# Nanobody mutations against an archaeal DUF91 domain-containing protein

Target, a DUF91 domain-containing protein from Archaea: MAERRYIVRYPHMGPEESRIWHKFLAMTSLRFIRIEYDVRVGTGFIPKWLEEEYKTKLELYNKGLISRKELELTEATIKSVSALTKLRIDAVGETEREIWIFEVKPRAGRSALGQLESYYFWFIRQRRPTKPVRLACVCYEVDPNLEPIFASKGIRIFKVPK

Starting nanobody, numbered sequentially along the chain: QVQLVESGGGLVQAGGSLRLSCVVSGSLSNVSAMGWYRQAPGKQRELVAAILSSGRIYYVDSVKGRFTISKDNAKKTVYLQMNSLKPEDTADYFCNLRFGPNGEDEVWGQGTQVTVSS

Folding the sequences together gives this model.
Amino acid sequence: MAERRYIVRYPHMGPEESRIWHKFLAMTSLRFIRIEYDVRVGTGFIPKWLEEEYKTKLELYNKGLISRKELELTEATIKSVSALTKLRIDAVGETEREIWIFEVKPRAGRSALGQLESYYFWFIRQRRPTKPVRLACVCYEVDPNLEPIFASKGIRIFKVPK
Amino acid sequence: QVQLVESGGGLVQAGGSLRLSCVVSGSLSNVSAMGWYRQAPGKQRELVAAILSSGRIYYVDSVKGRFTISKDNAKKTVYLQMNSLKPEDTADYFCNLRFGPNGEDEVWGQGTQVTVSS
């Protein structure tokens, strides 16, 4: 009986996305000097109920009606929730000349477009790279309705075989 | 060394309930959050619920009031009780543990599929 080979996994990718990414790395002519995975950008998301809790607790604290520790619990919750809800870039690959932001999906569509644009916005503001930044989706296939839009925005599509 | 195995997924009619389980093997030392994420086809994986190290619980707005996250430390198990299920809840559900205060180190399970039919 043949032994099952362990599929190479990348920190936050599921099995299918890991297979796509592995194939891309085997096929690509891009010469990465460094690849960083699961790059967190943005500020995270604070749901309205937690924002309201903070406003209420801050007001009570300023009036001397609750302790600093009670306010600190809410602040710690905000910090934790913000960290848990940051945007996550699948891979950031640096070449000698440029930096690539990658989204890995079986099918490149509207979600990949929105993700890549969101990643770009925060990456350049928080990382302040000195090289040009390129956007790409690595996938099996692309939604035909989105293909011209990807092209018009300079977003590269790297197709790998199924 | 830490491994997560999800179970409890399946097919259920809208309005129904499911309970997901995530059994942890290995050490729970320095765990800062225990949570469930979900990913629908073609969509970004999103945080659904988490138990923070403080004991506080987070839910995404779309599930608040319908889902309950809990844990059983003796069984090293994290649960997601999902009530009043909607077709929009259809996704792969992944258990996640995070370590350290910023959650930079984490472990994922393999996922369990939940399908909610109308």

All structures and binding effects here are computational predictions, and none comes from an experiment.

## CDR2 and the flanking loops

The first candidate combines L52H and S54E in the nanobody's CDR2. The starting design has no reliable pose, so neither original residue has assignable contacts. Predicted binding is weaker. The added polar side chains leave the placement uncertain, and the starting design remains the running best.

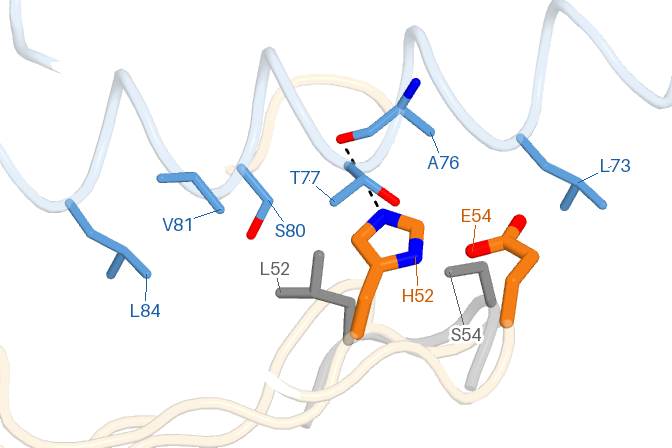
Nanobody mutations L52H and S54E near target T77, S80, V81 and L84, with old side chains in gray, new ones in orange and target residues in blue. In every panel, a dashed line is a polar contact in that particular model; a bond that most other predictions lack is treated as absent in the text.

Y59L in CDR2 is next paired with R98G in CDR3, again at positions with no known partners. This candidate ranks lower. It also lacks a dependable pose, so no contact explains the decline.

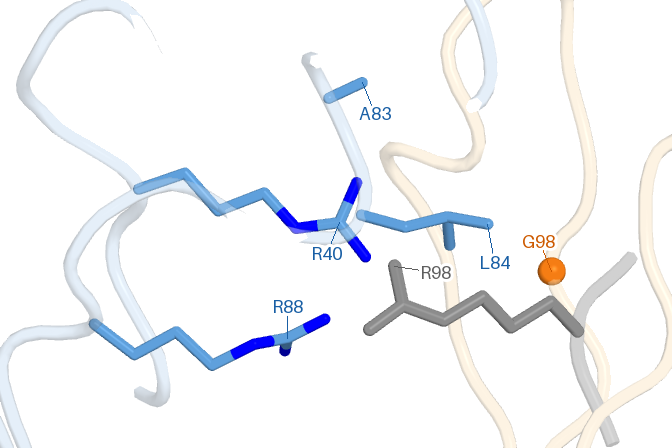
R98G with target R40, A83, L84 and R88.

L52Y and Y59F enlarge one CDR2 side chain and remove a hydroxyl from another, both of undetermined contacts. The calculation disfavors the pair. Docking stays unresolved, and the two effects cannot be separated.

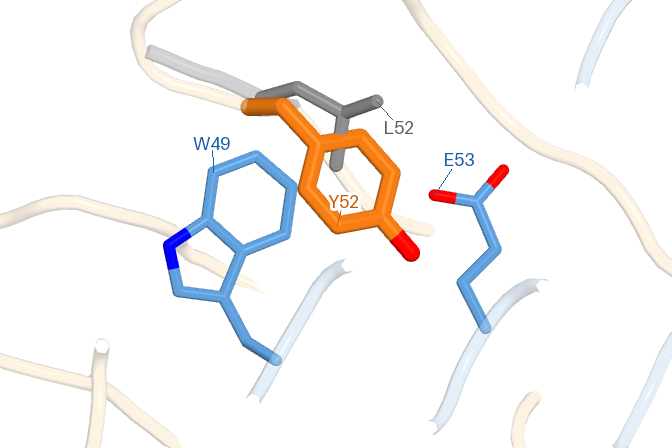
L52Y with target W49 and E53, the old binder superimposed on the new pose.

L52S alone replaces the leucine, still without defined partners, with a small polar residue. It is expected to reduce affinity. No trustworthy pose emerges, although the loss of hydrophobic surface is a possible cause.

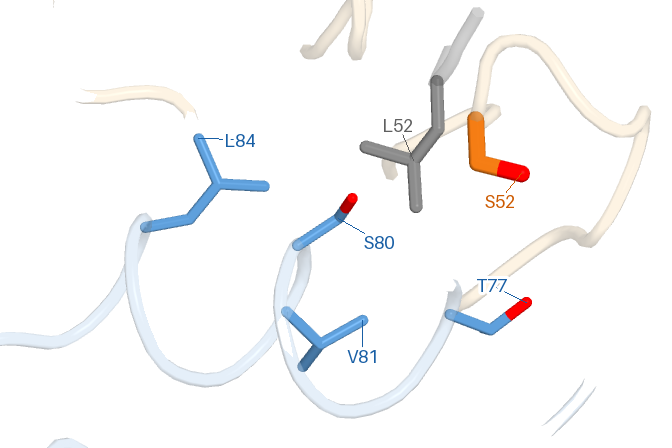
L52S with target T77, S80, V81 and L84.

Y58V exchanges a CDR2 tyrosine of uncertain placement for a compact, branched side chain. Predicted binding is far stronger, and this candidate becomes the running best. A defined pose appears, with V58 against target W49 and V81. Valine probably fits this hydrophobic patch where the larger tyrosine cannot, letting the rest of CDR2 settle onto the target helices.

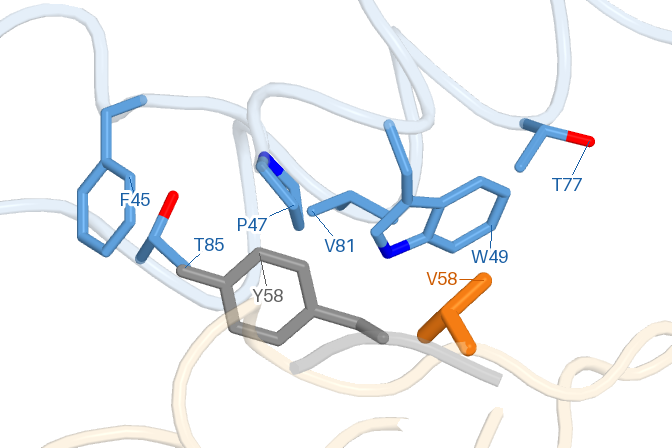
Y58V with target P47, W49, T77, V81 and T85.

With V58 in place, the next candidate carries L52T and Y59L. L52 rests against target T77 and S80, while the backbone of Y59 hydrogen-bonds to target W49. The pair ranks far lower, and the pose becomes unreliable again. Threonine may be too short and polar to replace leucine, but this candidate alone cannot apportion the loss.

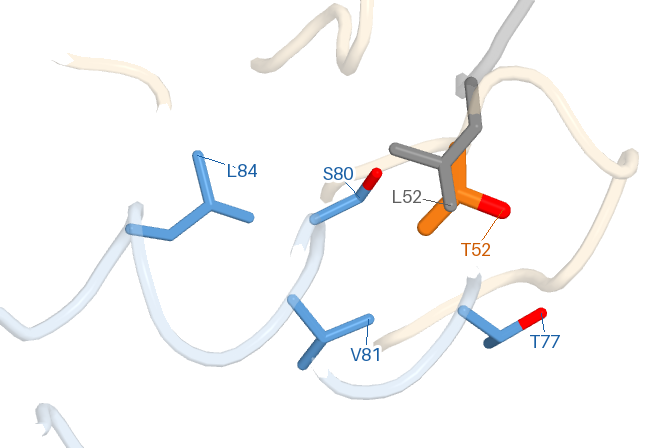
L52T with target T77, S80, V81 and L84.

S32A removes a hydroxyl from a CDR1 residue that has no persistent contact with the target. Predicted binding is essentially unchanged. The alanine makes no lasting contact either, which likely explains the indifference, and S32 is kept.

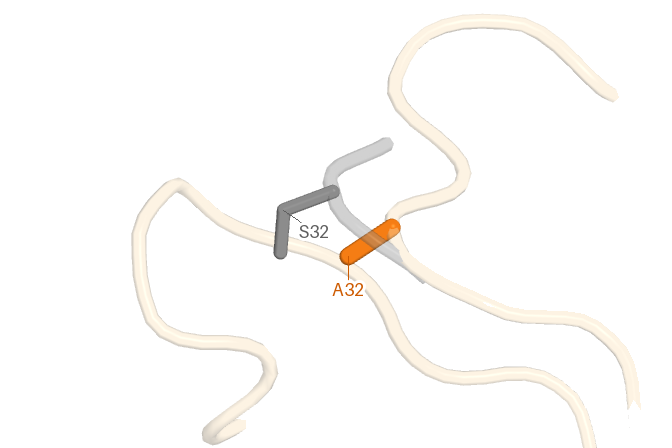
S32A, with no target residue near enough to be drawn.

L52A trims the side chain that lies against target T77 and S80. The calculation strongly disfavors it, and the defined pose is lost. Because alanine is also nonpolar, leucine's size and reach appear to matter. Every candidate replacing L52 has ranked lower, although those with histidine, tyrosine or threonine carry a second mutation.

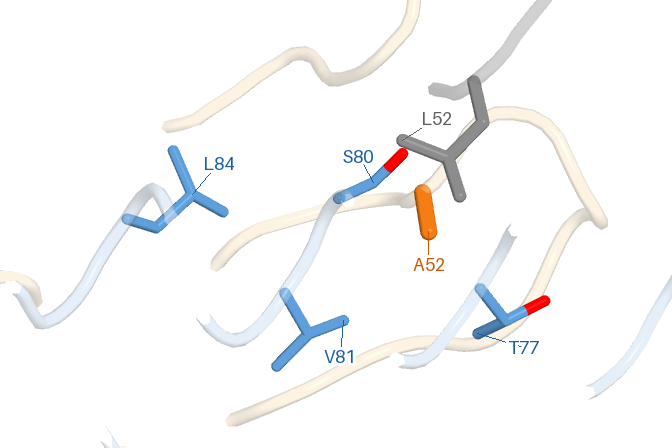
L52A with target T77, S80, V81 and L84.

## CDR3 and the CDR2 contacts with W49 and E53

E106Q neutralizes a CDR3 glutamate that forms salt bridges with target R40 and R88 but also lies near the like-charged target D38. The candidate ranks about level with the running best and is not adopted. Q106 hydrogen-bonds to D38, and nanobody W108 gains packing on target H12. Relief of the repulsion, together with these contacts, may offset the lost salt bridges.

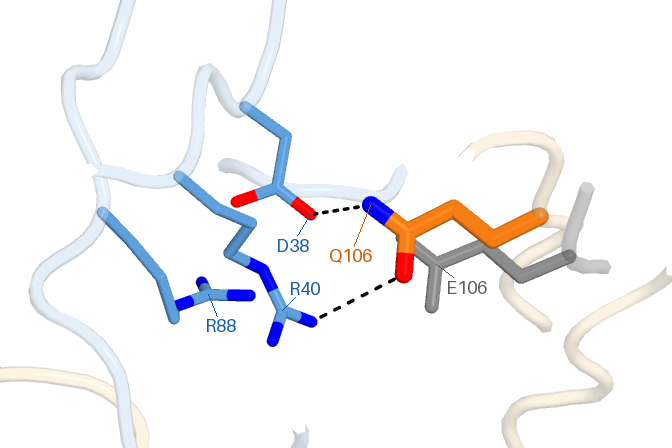
E106Q with target D38, R40 and R88.

Y59M and E106W together alter the residue whose backbone bonds to target W49 and the glutamate among target D38, R40 and R88. Little change in affinity is expected, so neither is carried forward.

M59 keeps the backbone bond, and W106 lies against target R40 and L84. Nanobody R45 gains packing and a backbone hydrogen bond with target R88, though it also brings its positive charge close, while nanobody R98 no longer crowds that arginine. These gains and losses plausibly cancel.

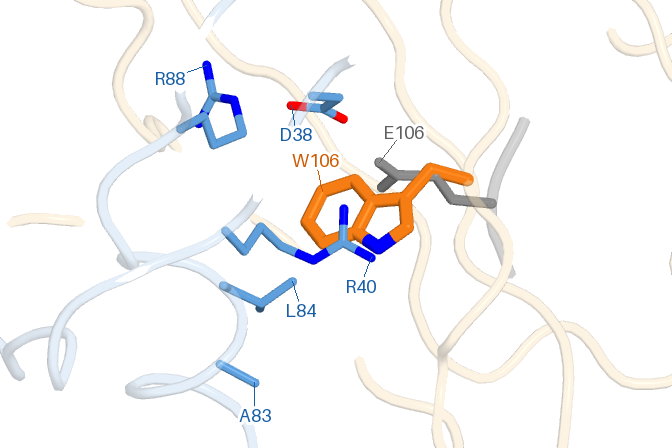
E106W with target D38, R40, L84 and R88.

Y59L is now made alone, at the position that bonds to target W49 through its main chain. The calculation is neutral, and Y59 stays. L59 preserves the bond, suggesting that the aromatic ring is dispensable. This also points to L52T as the main cause of the large loss with the earlier L52T and Y59L pair.

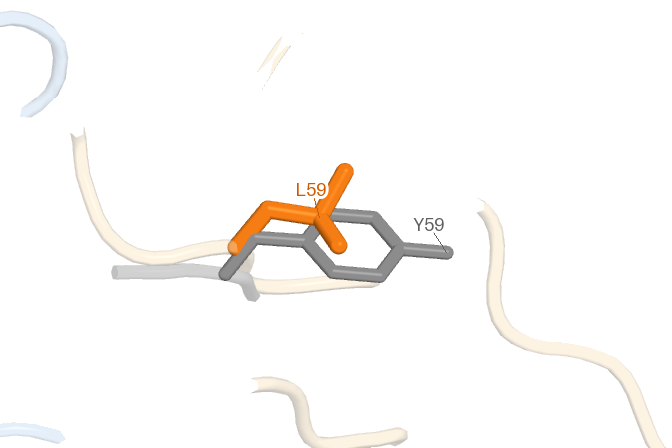
Y59L, with no target residue near enough to be drawn.

E104G removes the side chain of a CDR3 residue whose backbone hydrogen-bonds to target R40. Predicted binding holds roughly steady, and the running best stands. Glycine retains that bond, so the glutamate side chain seems to add little. A hydrogen bond from nanobody Y37 to the backbone of target L84 disappears without evident cost.

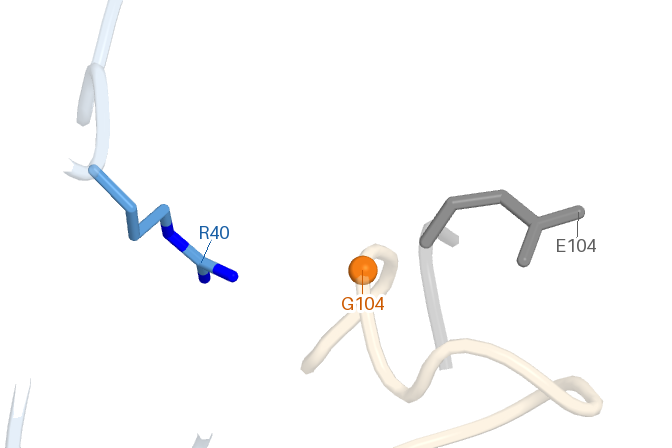
E104G with target R40.

R56S shortens a CDR2 arginine that forms a salt bridge with target E53 and lies along target T77. It is expected to reduce affinity sharply. Serine only grazes T77 and cannot supply the salt bridge. The bonds from nanobody Y37 to target L84 and from nanobody E104 to target R40 also vanish, suggesting that the long, charged arginine helps seat the whole binder.

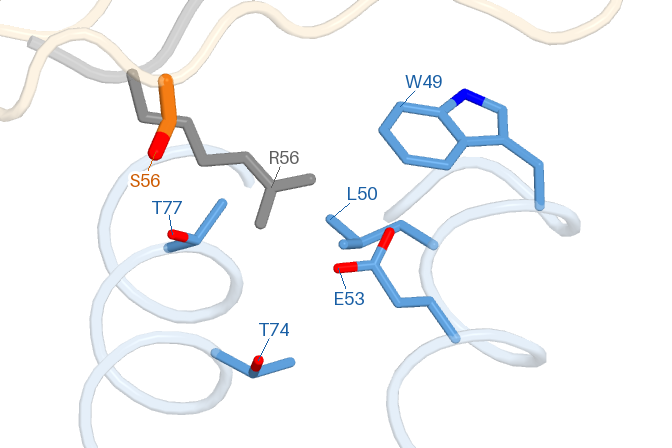
R56S with target W49, L50, E53, T74 and T77.

Y59G strips the side chain from the residue that makes the backbone bond to target W49. This candidate ranks lower. The bond survives, so the contacts do not explain the result. Since leucine and methionine are tolerated, glycine may leave the segment beside V58 too flexible or poorly supported.

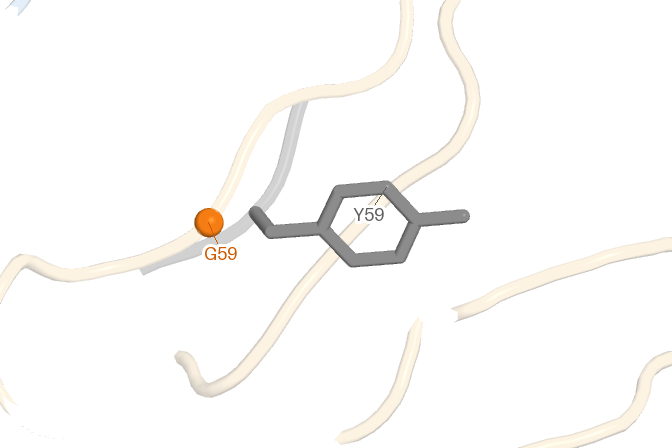
Y59G, with no target residue near enough to be drawn.

## Positions across the three loops

M34A in CDR1 accompanies E106S in CDR3. M34 has no sustained target contact, whereas E106 pairs with target R40 and R88 and sits near D38. The calculation favors this candidate, which becomes the running best with both mutations.

A34 likewise makes no lasting contact, S106 only brushes target D38 and R40, and nanobody R45 gains a backbone hydrogen bond to target R88. A small, neutral residue may suit this crowded mix of charges, or A34 may subtly change the nanobody's internal packing. Charge removal alone is an unlikely explanation, since the Q106 and W106 candidates bring no gain. Neither mutation is tested separately, so neither can take the credit.

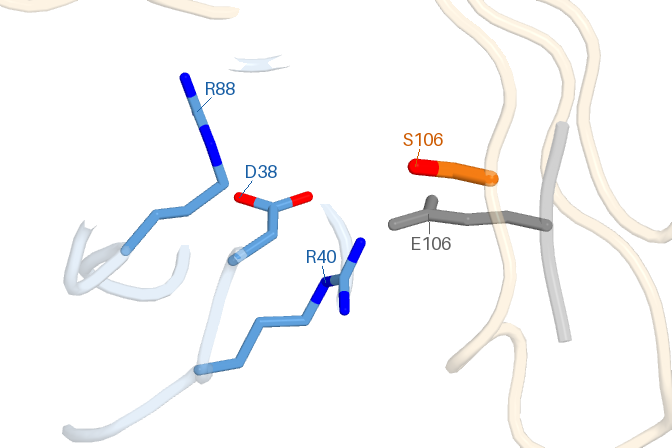
E106S with target D38, R40 and R88.

R56K and V58Y swap one basic residue for another and restore the original tyrosine. In the running best, R56 forms a salt bridge with target E53 and both packs against and hydrogen-bonds to target T77, while V58 contacts target W49 and V81. Predicted binding is much weaker.

The nanobody adopts a different pose. K56 packs against and hydrogen-bonds to target T56 and pairs with target E59, while Y58 lies on target T56, K57 and L60. A poor fit of tyrosine at the original patch would agree with the Y58V result, but the lysine may also contribute.

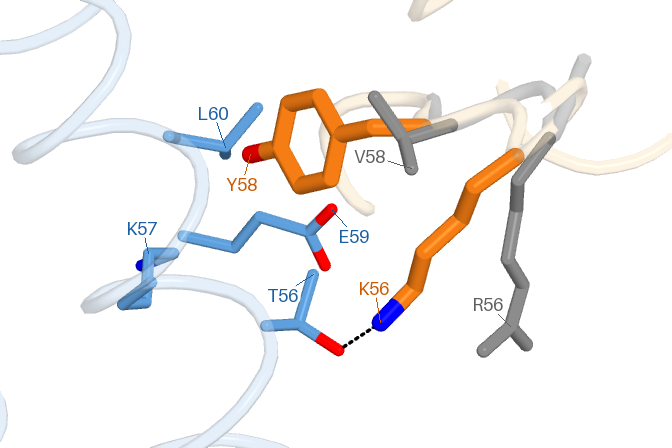
R56K and V58Y with target T56, K57, E59 and L60, the old binder superimposed on the new pose.

## The complex

The best design overall carries Y58V, M34A and E106S. It ranks far above the start, and its interface is predicted with moderate confidence.

Final nanobody: QVQLVESGGGLVQAGGSLRLSCVVSGSLSNVSAAGWYRQAPGKQRELVAAILSSGRIVYVDSVKGRFTISKDNAKKTVYLQMNSLKPEDTADYFCNLRFGPNGEDSVWGQGTQVTVSS

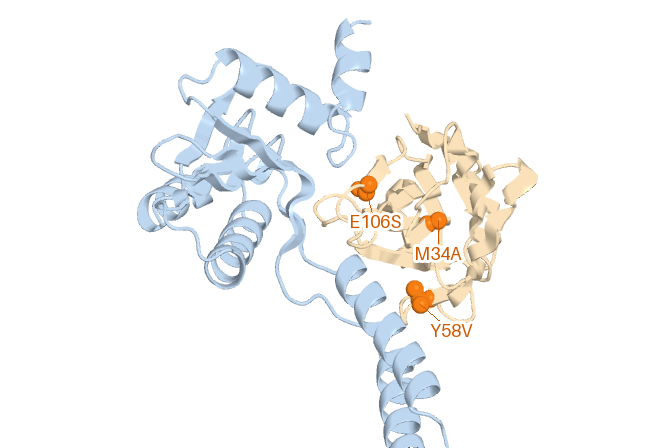
The whole final complex, with the target in pale blue, the nanobody in pale orange and side chains that differ from the start as orange spheres.

## What the target wants from a binder

The predictions favor a CDR2 closely fitted to the target's helical surface. This means a compact hydrophobic valine at nanobody position 58 against target W49 and V81, a leucine at 52 against target T77 and S80, and an arginine at 56 reaching target E53 and T77. Position 59 bonds to target W49 through its backbone and accepts tyrosine, leucine or methionine.

Other modelled contacts surround these positions, though their individual contributions are untested. Nanobody A33, L47 and R98 cover target L84, while D61 and K64 meet the target segment from P47 to W49. Nanobody Q44 reaches target Q115 and Y119, R45 bonds to target R88, and W108 rests on target P11, H12 and R88.

Near target D38, R40 and R88, the calculation does not require salt bridges from position 106, and it favors serine there in combination with A34. Positions 32 and 104 tolerate the smaller residues tried. The predictions argue against shrinking L52 or R56, placing glycine at 59, or returning a bulky tyrosine to 58.